Client: This site on the thiosulfate sulfurtransferase GlpE from Peptostreptococcaceae mixes aliphatic side chains with glutamates. How does a nanobody cover the greasy parts while accommodating charges that prefer water?

The target: MLIMNVNILNSRKISEMVKNNEFKLIIDLREEELYLVGHLPEAVNIPTGEINDNLEHIRSITNEGILLYCANGNQSVTVGKVLLLDGFNNIYSLANGIKNYKYELYK

The starting nanobody: QLQLVESGGGLVQAGGSLRLSCTASGSSRYMGWFRQGPGKEREFVASINVKNGRTYYVDSVKGRFTISRDNAKNTLYLQMNSLKSEDTAVYYCAATSSAYFFSYDHWGKGTRVTVSS

Modelled complex:
Amino acid sequence: MLIMNVNILNSRKISEMVKNNEFKLIIDLREEELYLVGHLPEAVNIPTGEINDNLEHIRSITNEGILLYCANGNQSVTVGKVLLLDGFNNIYSLANGIKNYKYELYK
Amino acid sequence: QLQLVESGGGLVQAGGSLRLSCTASGSSRYMGWFRQGPGKEREFVASINVKNGRTYYVDSVKGRFTISRDNAKNTLYLQMNSLKSEDTAVYYCAATSSAYFFSYDHWGKGTRVTVSS
């Protein structure tokens, strides 16, 4: 049995990977109100509570190369572990969440 | 209220092509195509982020279907190539009214695509 970990990366590395289009999907796990105030470039909004109901929709787009982030980094790691257990691969999380993201945000 | 009107469906032989169109009467964050085959549930086919143009596809259509949008005409397209009998379905244009990625709450009436062998 292969046990895989969520790749927890800092703001600089995530920013570089976003600019280089290295993620197949970027998921903002926060509620819509926070997403609309500012989010990472290319991020889609799927609140944490909606993830389980949408796992097959997410998988239909990609089963790997997914960046997850939330406000402070805790929920994104938990959700990332759920995805790994459900057969996804190459899952990333933004360390300390978007509160510590130091680069351009989109609206 | 956002209104969506599809066109372009029809009968086509396997291996052929069709181009679907969907004219929208307003703005949205995501527009996309879903389909419902005989006896099946509605499934996601493709979507596009209206602001940045990023596209998403179900694996079974990658390389064969292309979603695109004409901003000036507020028209969504689905170019379908190398059609297979399993692509037979009613195709629905859909759009989101919120920023949730999968919250498609506006739907067209659908356009029928029949792929004959």

Consultant: We can compare each mutant with the parent sequence, meaning the best design so far. All structures and changes in binding here come from computation, not measurement. Numbering runs sequentially along each chain and follows no antibody scheme.

Client: Binder Tyr56 rests on target Leu25 and Val44. Binder Phe101 lies against target Val44, Ile46 and Ile61, and hydrogen-bonds backbone to backbone with Asn45. What happens to binding with Y56W+F101D?

Consultant: Predicted binding drops sharply, and no reliable complex emerges. Burying a carboxylate among aliphatic residues is probably costly, though the larger tryptophan may contribute.

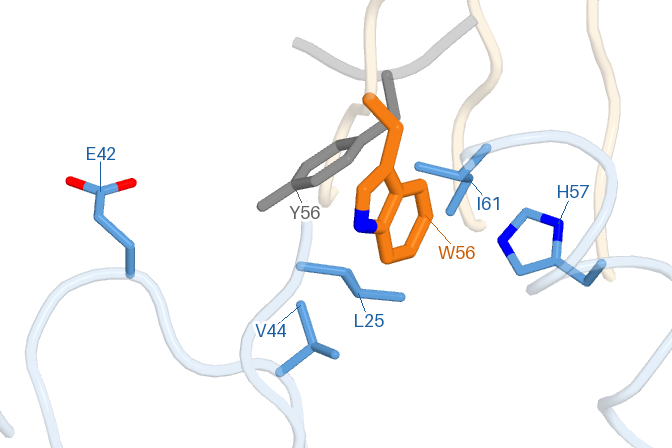
Y56W near target Leu25, Val44 and Ile61, with the old side chain gray, the new one orange and target residues blue. Dashes in these pictures mark polar contacts in a single prediction; some don't hold up in repeat predictions, and the text doesn't count them.

Client: Binder Lys51 hydrogen-bonds to the backbone of target Lys107, and binder Arg54 forms a salt bridge with target Glu42. Would K51F+R54N bind less well than the parent sequence?

Consultant: No, it is predicted to bind better, and it becomes the parent sequence. Binder Asn54 hydrogen-bonds to target Glu42, while Phe51 makes no lasting contact. These contacts don't explain the gain, and neither edit can take sole credit.

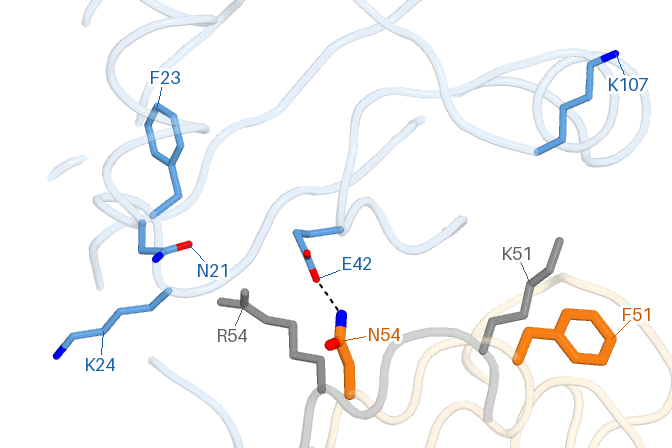
K51F+R54N with target Lys24, Glu42 and Lys107.

Client: Binder Asn54 now has that hydrogen bond, and binder Phe102 touches target Ile46, Asn54, His57 and Ile58. Is N54R+F102T a poorer binder?

Consultant: No, it is modelled as a better one, and both edits carry forward. Arg54 regains its salt bridge to target Glu42. Thr102 sits against target Asn54 and His57, hydrogen-bonding to the former. Binder Tyr100 also gains a bond to the backbone of target Glu32, and binder Tyr104 meets target His57. A small polar residue may suit this polar helix face, but the restored charge could matter too.

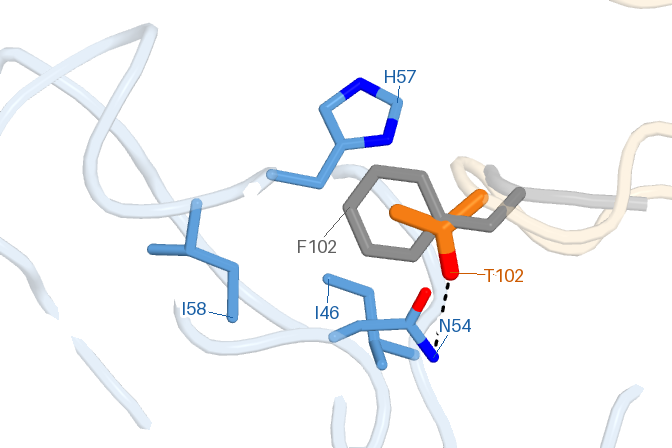
F102T with target Ile46, Asn54, His57 and Ile58.

Client: Binder Phe101 still covers target Val44, Ile46 and Ile61. Should F101N be considered a downgrade?

Consultant: Yes, a severe predicted downgrade, with no convincing bound arrangement. This single edit points to the side chain itself: asparagine is probably too small and polar to cover the hydrophobic patch between the target's strand and helix.

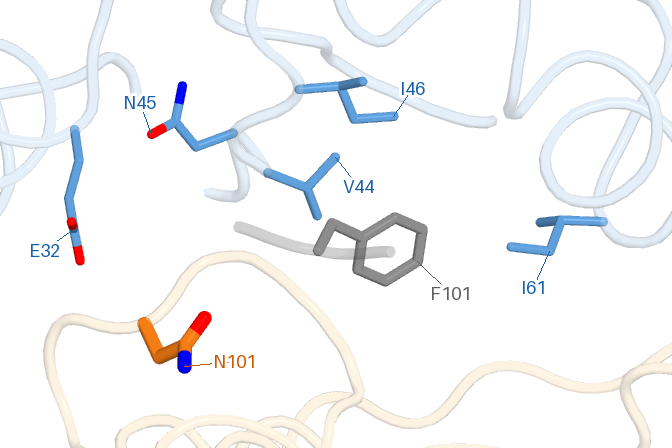
F101N laid onto the parent's pose, with target Val44, Asn45, Ile46 and Ile61.

Client: F101Y+Y104T alters that same ring along with binder Tyr104, which leans on target His57. Should I prioritize it?

Consultant: No, deprioritize it; computed binding falls steeply, and the binder's placement becomes uncertain. The added hydroxyl at 101 may lack a partner in that greasy patch, or losing the ring at 104 may hurt. This pair cannot separate the two.

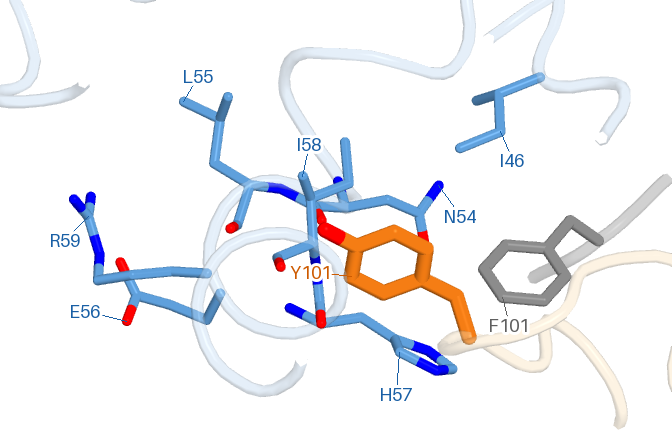
F101Y laid onto the parent's pose, with target Ile46, Asn54, His57 and Ile58.

Client: Binder Ala99 nestles against target Glu32, Tyr35 and Leu36, and its backbone hydrogen-bonds to Glu32. What happens if I introduce A99R?

Consultant: Binding is expected to decrease greatly, and there is no dependable model of the complex. Although a glutamate is nearby, arginine probably cannot fit where a methyl group sits so closely.

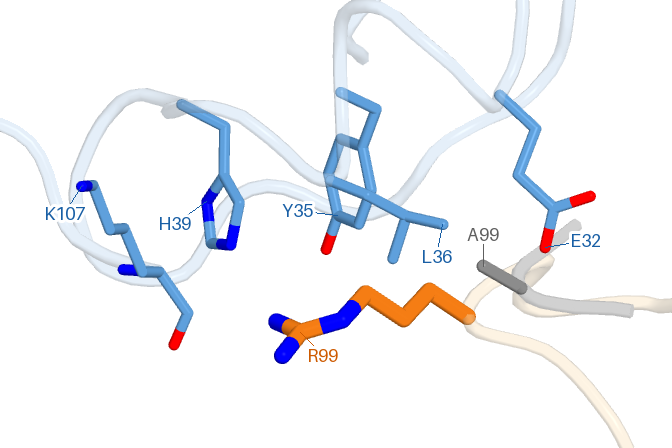
A99R with target Glu32, Tyr35 and Leu36.

Client: Binder Phe101 occupies the aliphatic patch, and binder Thr102 contacts target Asn54 and His57. Would F101L+T102S bind less well?

Consultant: Yes, far less well in the prediction, which finds no settled way to dock it. Both edits preserve general chemistry while removing bulk, so shape may matter here, though either could be responsible.

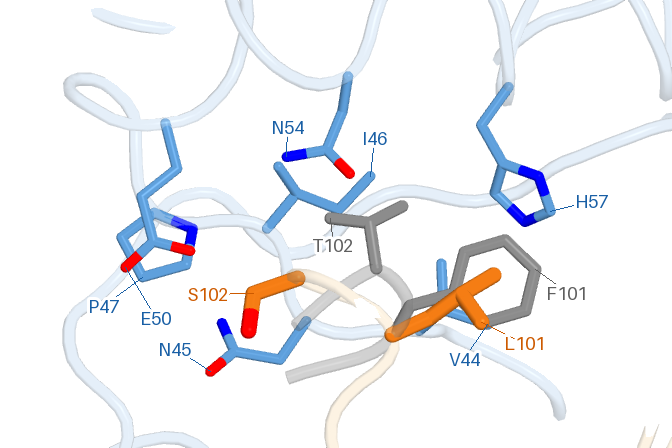
F101L+T102S with target Val44, Ile46, Asn54 and His57.

Client: Binder Arg29 only grazes target Tyr35 and Leu36, while Thr102 hydrogen-bonds to target Asn54. Is R29Y+T102F a poorer binder?

Consultant: Yes, a much poorer one by prediction, without a trustworthy interface. Phenylalanine cannot make threonine's side-chain hydrogen bond, but earlier designs dock with Phe102, so I suspect that R29Y or the combination contributes.

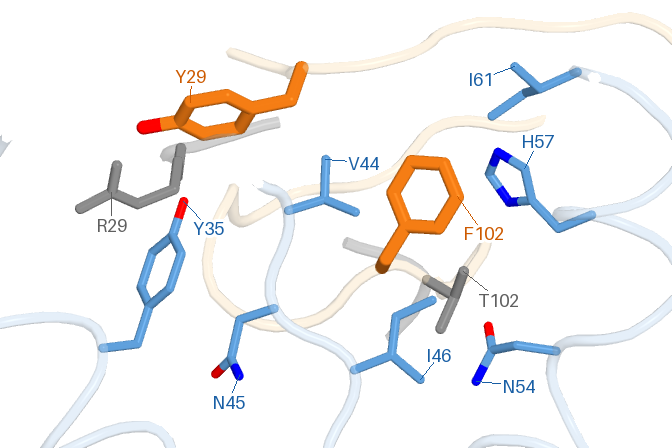
R29Y+T102F with target Tyr35, Ile46, Asn54 and His57.

Client: Binder Arg54 pairs with target Glu42, and binder Ala99 abuts target Glu32, Tyr35 and Leu36. Does R54L+A99Q count as a downgrade?

Consultant: Yes, a large computed downgrade, leaving the bound structure unresolved. Leucine cannot form the salt bridge, and glutamine may crowd the helix beside position 99. Their shares of the loss are unknown.

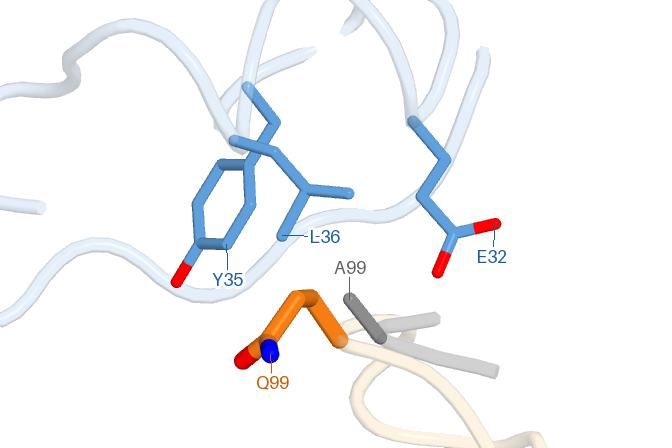
A99Q with target Glu32, Tyr35 and Leu36.

Client: Y30I+A99S makes a smaller change at that alanine and replaces binder Tyr30, which brushes target Tyr35 and Val44. Should it be high on my list?

Consultant: No, move it down; predicted binding falls a long way, with no clear docking. Even a hydroxyl may be unwelcome at 99, or Tyr30 may help shape the binding loops.

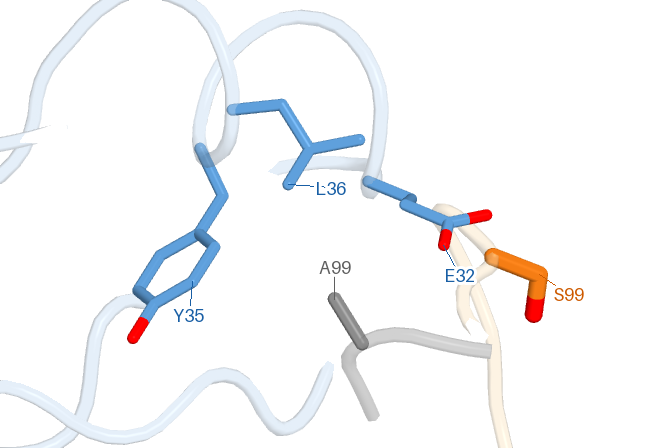
A99S laid onto the parent's pose, with target Glu32, Tyr35 and Leu36.

Client: Suppose I introduce F101I, replacing the ring over target Val44, Ile46 and Ile61. What does binding do?

Consultant: It decreases sharply in the model, and no credible complex forms. Hydrophobicity alone seems insufficient. Branched isoleucine probably cannot reproduce the reach and flat face of phenylalanine.

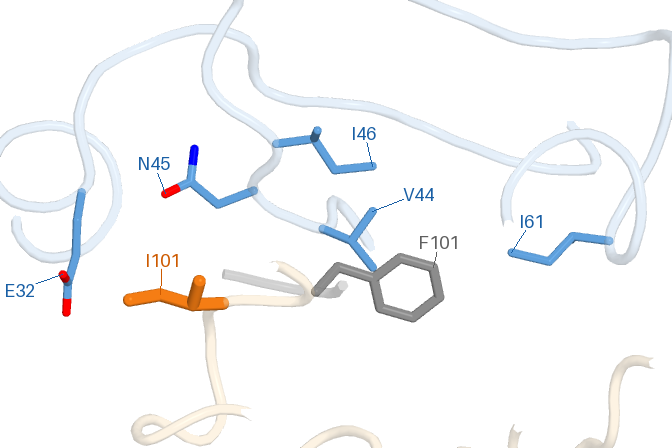
F101I with target Val44, Asn45, Ile46 and Ile61.

Client: Binder Tyr100 hydrogen-bonds to target Glu31 and the Glu32 backbone, and lies along Glu32, Asn45 and Pro47. Would Y100F bind less well?

Consultant: Yes, it is predicted to bind far less well. It still docks, but the ring shifts to target Ile46, Pro47 and Glu50, without those hydrogen bonds. Binder Ser98 gains a bond to target Glu32, while binder Tyr104 leaves target His57. The hydroxyl likely anchors the loop at this acidic edge.

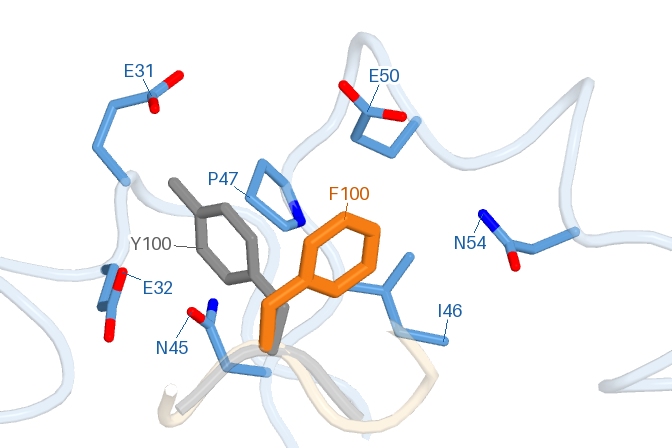
Y100F with target Glu31, Glu32, Ile46, Pro47 and Glu50.

Client: Binder Ala99 sits by target Glu32, Tyr35 and Leu36, and binder Thr102 by target Asn54 and His57. Is A99Y+T102Y a poorer binder than the parent sequence?

Consultant: Yes, it is expected to be much poorer, and it cannot be placed with any assurance. Two added rings probably overfill the space around this loop, consistent with the other enlargements at 99.

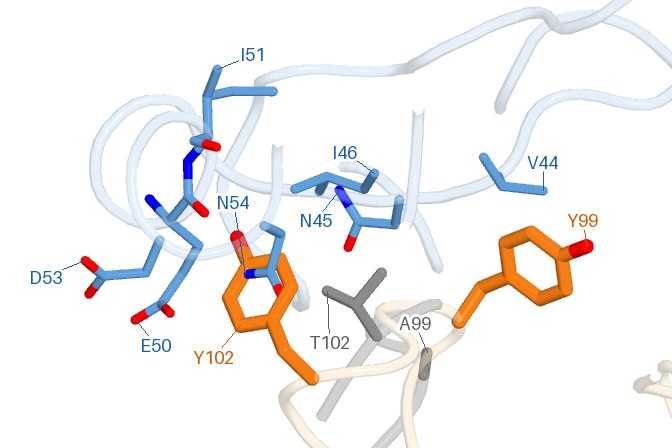
A99Y+T102Y laid onto the parent's pose, with target Val44, Ile46, Glu50 and Asn54.

Client: Binder Val50 has no persistent target contact, while Thr102 has its hydrogen bond to target Asn54. Should I regard V50G+T102F as a downgrade?

Consultant: Yes, a predicted downgrade. Gly50 likewise holds no contact, and Phe102 returns to target Ile46, Asn54, His57 and Ile58 without the hydrogen bond. Binder Tyr100 leaves target Glu31 and Glu32 for Ile46 and Glu50, hydrogen-bonding to the latter. The bulkier residue may displace the loop, although glycine could also loosen the binder.

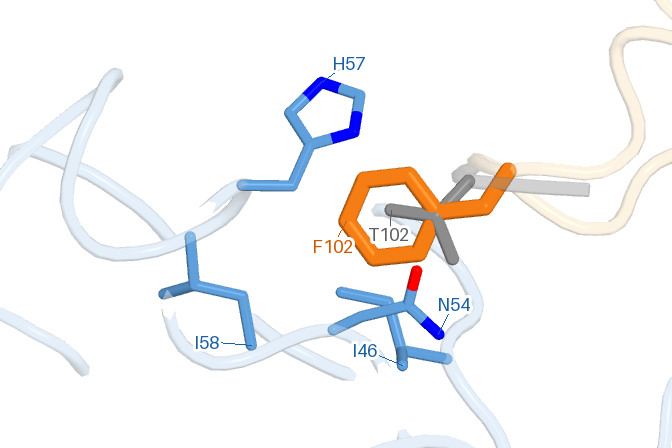
T102F with target Ile46, Asn54, His57 and Ile58.

Client: R29W changes only binder Arg29, with its faint contact to target Tyr35 and Leu36. Does this mutant deserve priority?

Consultant: No; computed binding falls heavily, with no well-defined complex. So light a contact doesn't explain the loss. An aromatic residue might disturb the neighboring loops, or the positive charge might help near an acidic surface.

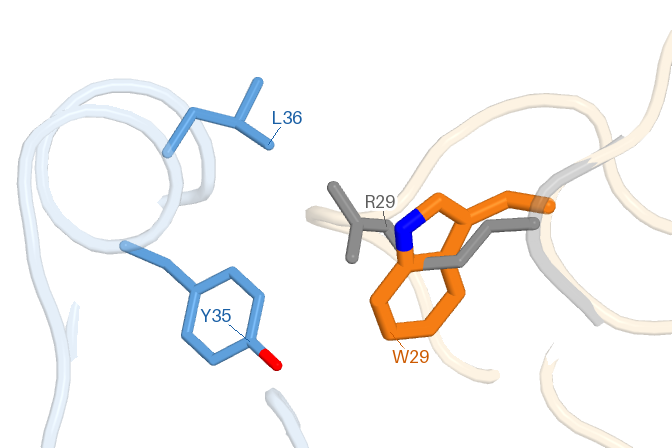
R29W laid onto the parent's pose, with target Tyr35 and Leu36.

Client: Binder Tyr100 bonds to target Glu31 and the Glu32 backbone, and also touches Asn45 and Pro47. What happens to binding with Y100R?

Consultant: Predicted binding increases, and the edit is kept. Arg100 stretches along target Glu32, Pro47 and Glu50, forming salt bridges with both glutamates. This position seems to need a hydrogen-bond donor: phenylalanine has none on its side chain, tyrosine has one, and arginine adds a complementary charge.

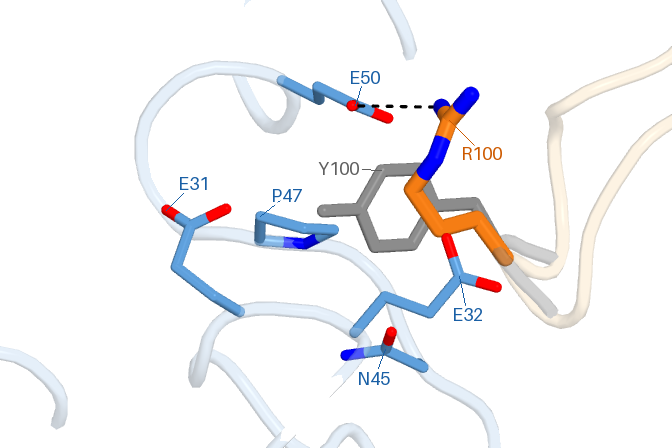
Y100R with target Glu31, Glu32, Pro47 and Glu50.

Client: Which design comes out best overall?

Consultant: The one carrying K51F+Y100R+F102T, with binder position 54 back at its original arginine. It is predicted to bind far better than the start, and its interface is modelled with confidence.

Its sequence: QLQLVESGGGLVQAGGSLRLSCTASGSSRYMGWFRQGPGKEREFVASINVFNGRTYYVDSVKGRFTISRDNAKNTLYLQMNSLKSEDTAVYYCAATSSARFTSYDHWGKGTRVTVSS

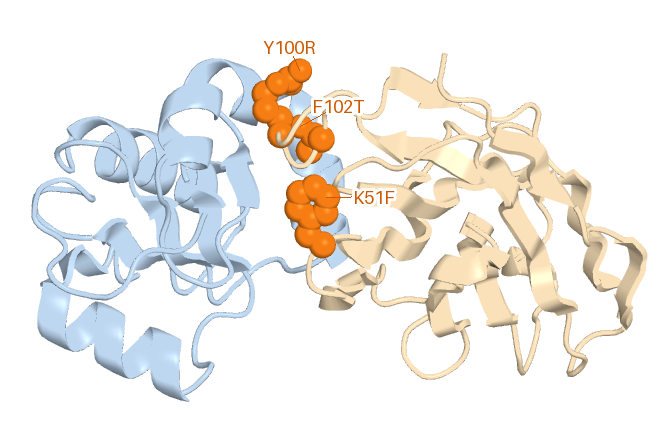
The whole final complex, with the target pale blue, the binder pale orange and side chains that differ from the start as orange spheres.

Client: So what does this target want from a binder?

Consultant: The predictions favor a closely fitted loop at binder positions 99 to 102. That means tiny alanine at 99 against target Tyr35 and Leu36, arginine at 100 between target Glu32 and Glu50, and phenylalanine at 101 over target Val44, Ile46 and Ile61, its backbone paired with Asn45. Threonine appears suitable at 102, beside target Asn54 and His57, though it is never changed alone, and neither is binder position 51.

Around that loop, the favored model sets binder Arg54 against target Glu42, binder Tyr56 on target Leu25, Val44 and Ile61, and binder Phe34, Phe44, Val58, Asp59 and Tyr104 along the target helix bearing His57 and Ser60. The predictions argue against enlarging binder Ala99, leaving position 100 without a donor, putting aromatics at 29, or replacing Phe101, even with another hydrophobic residue.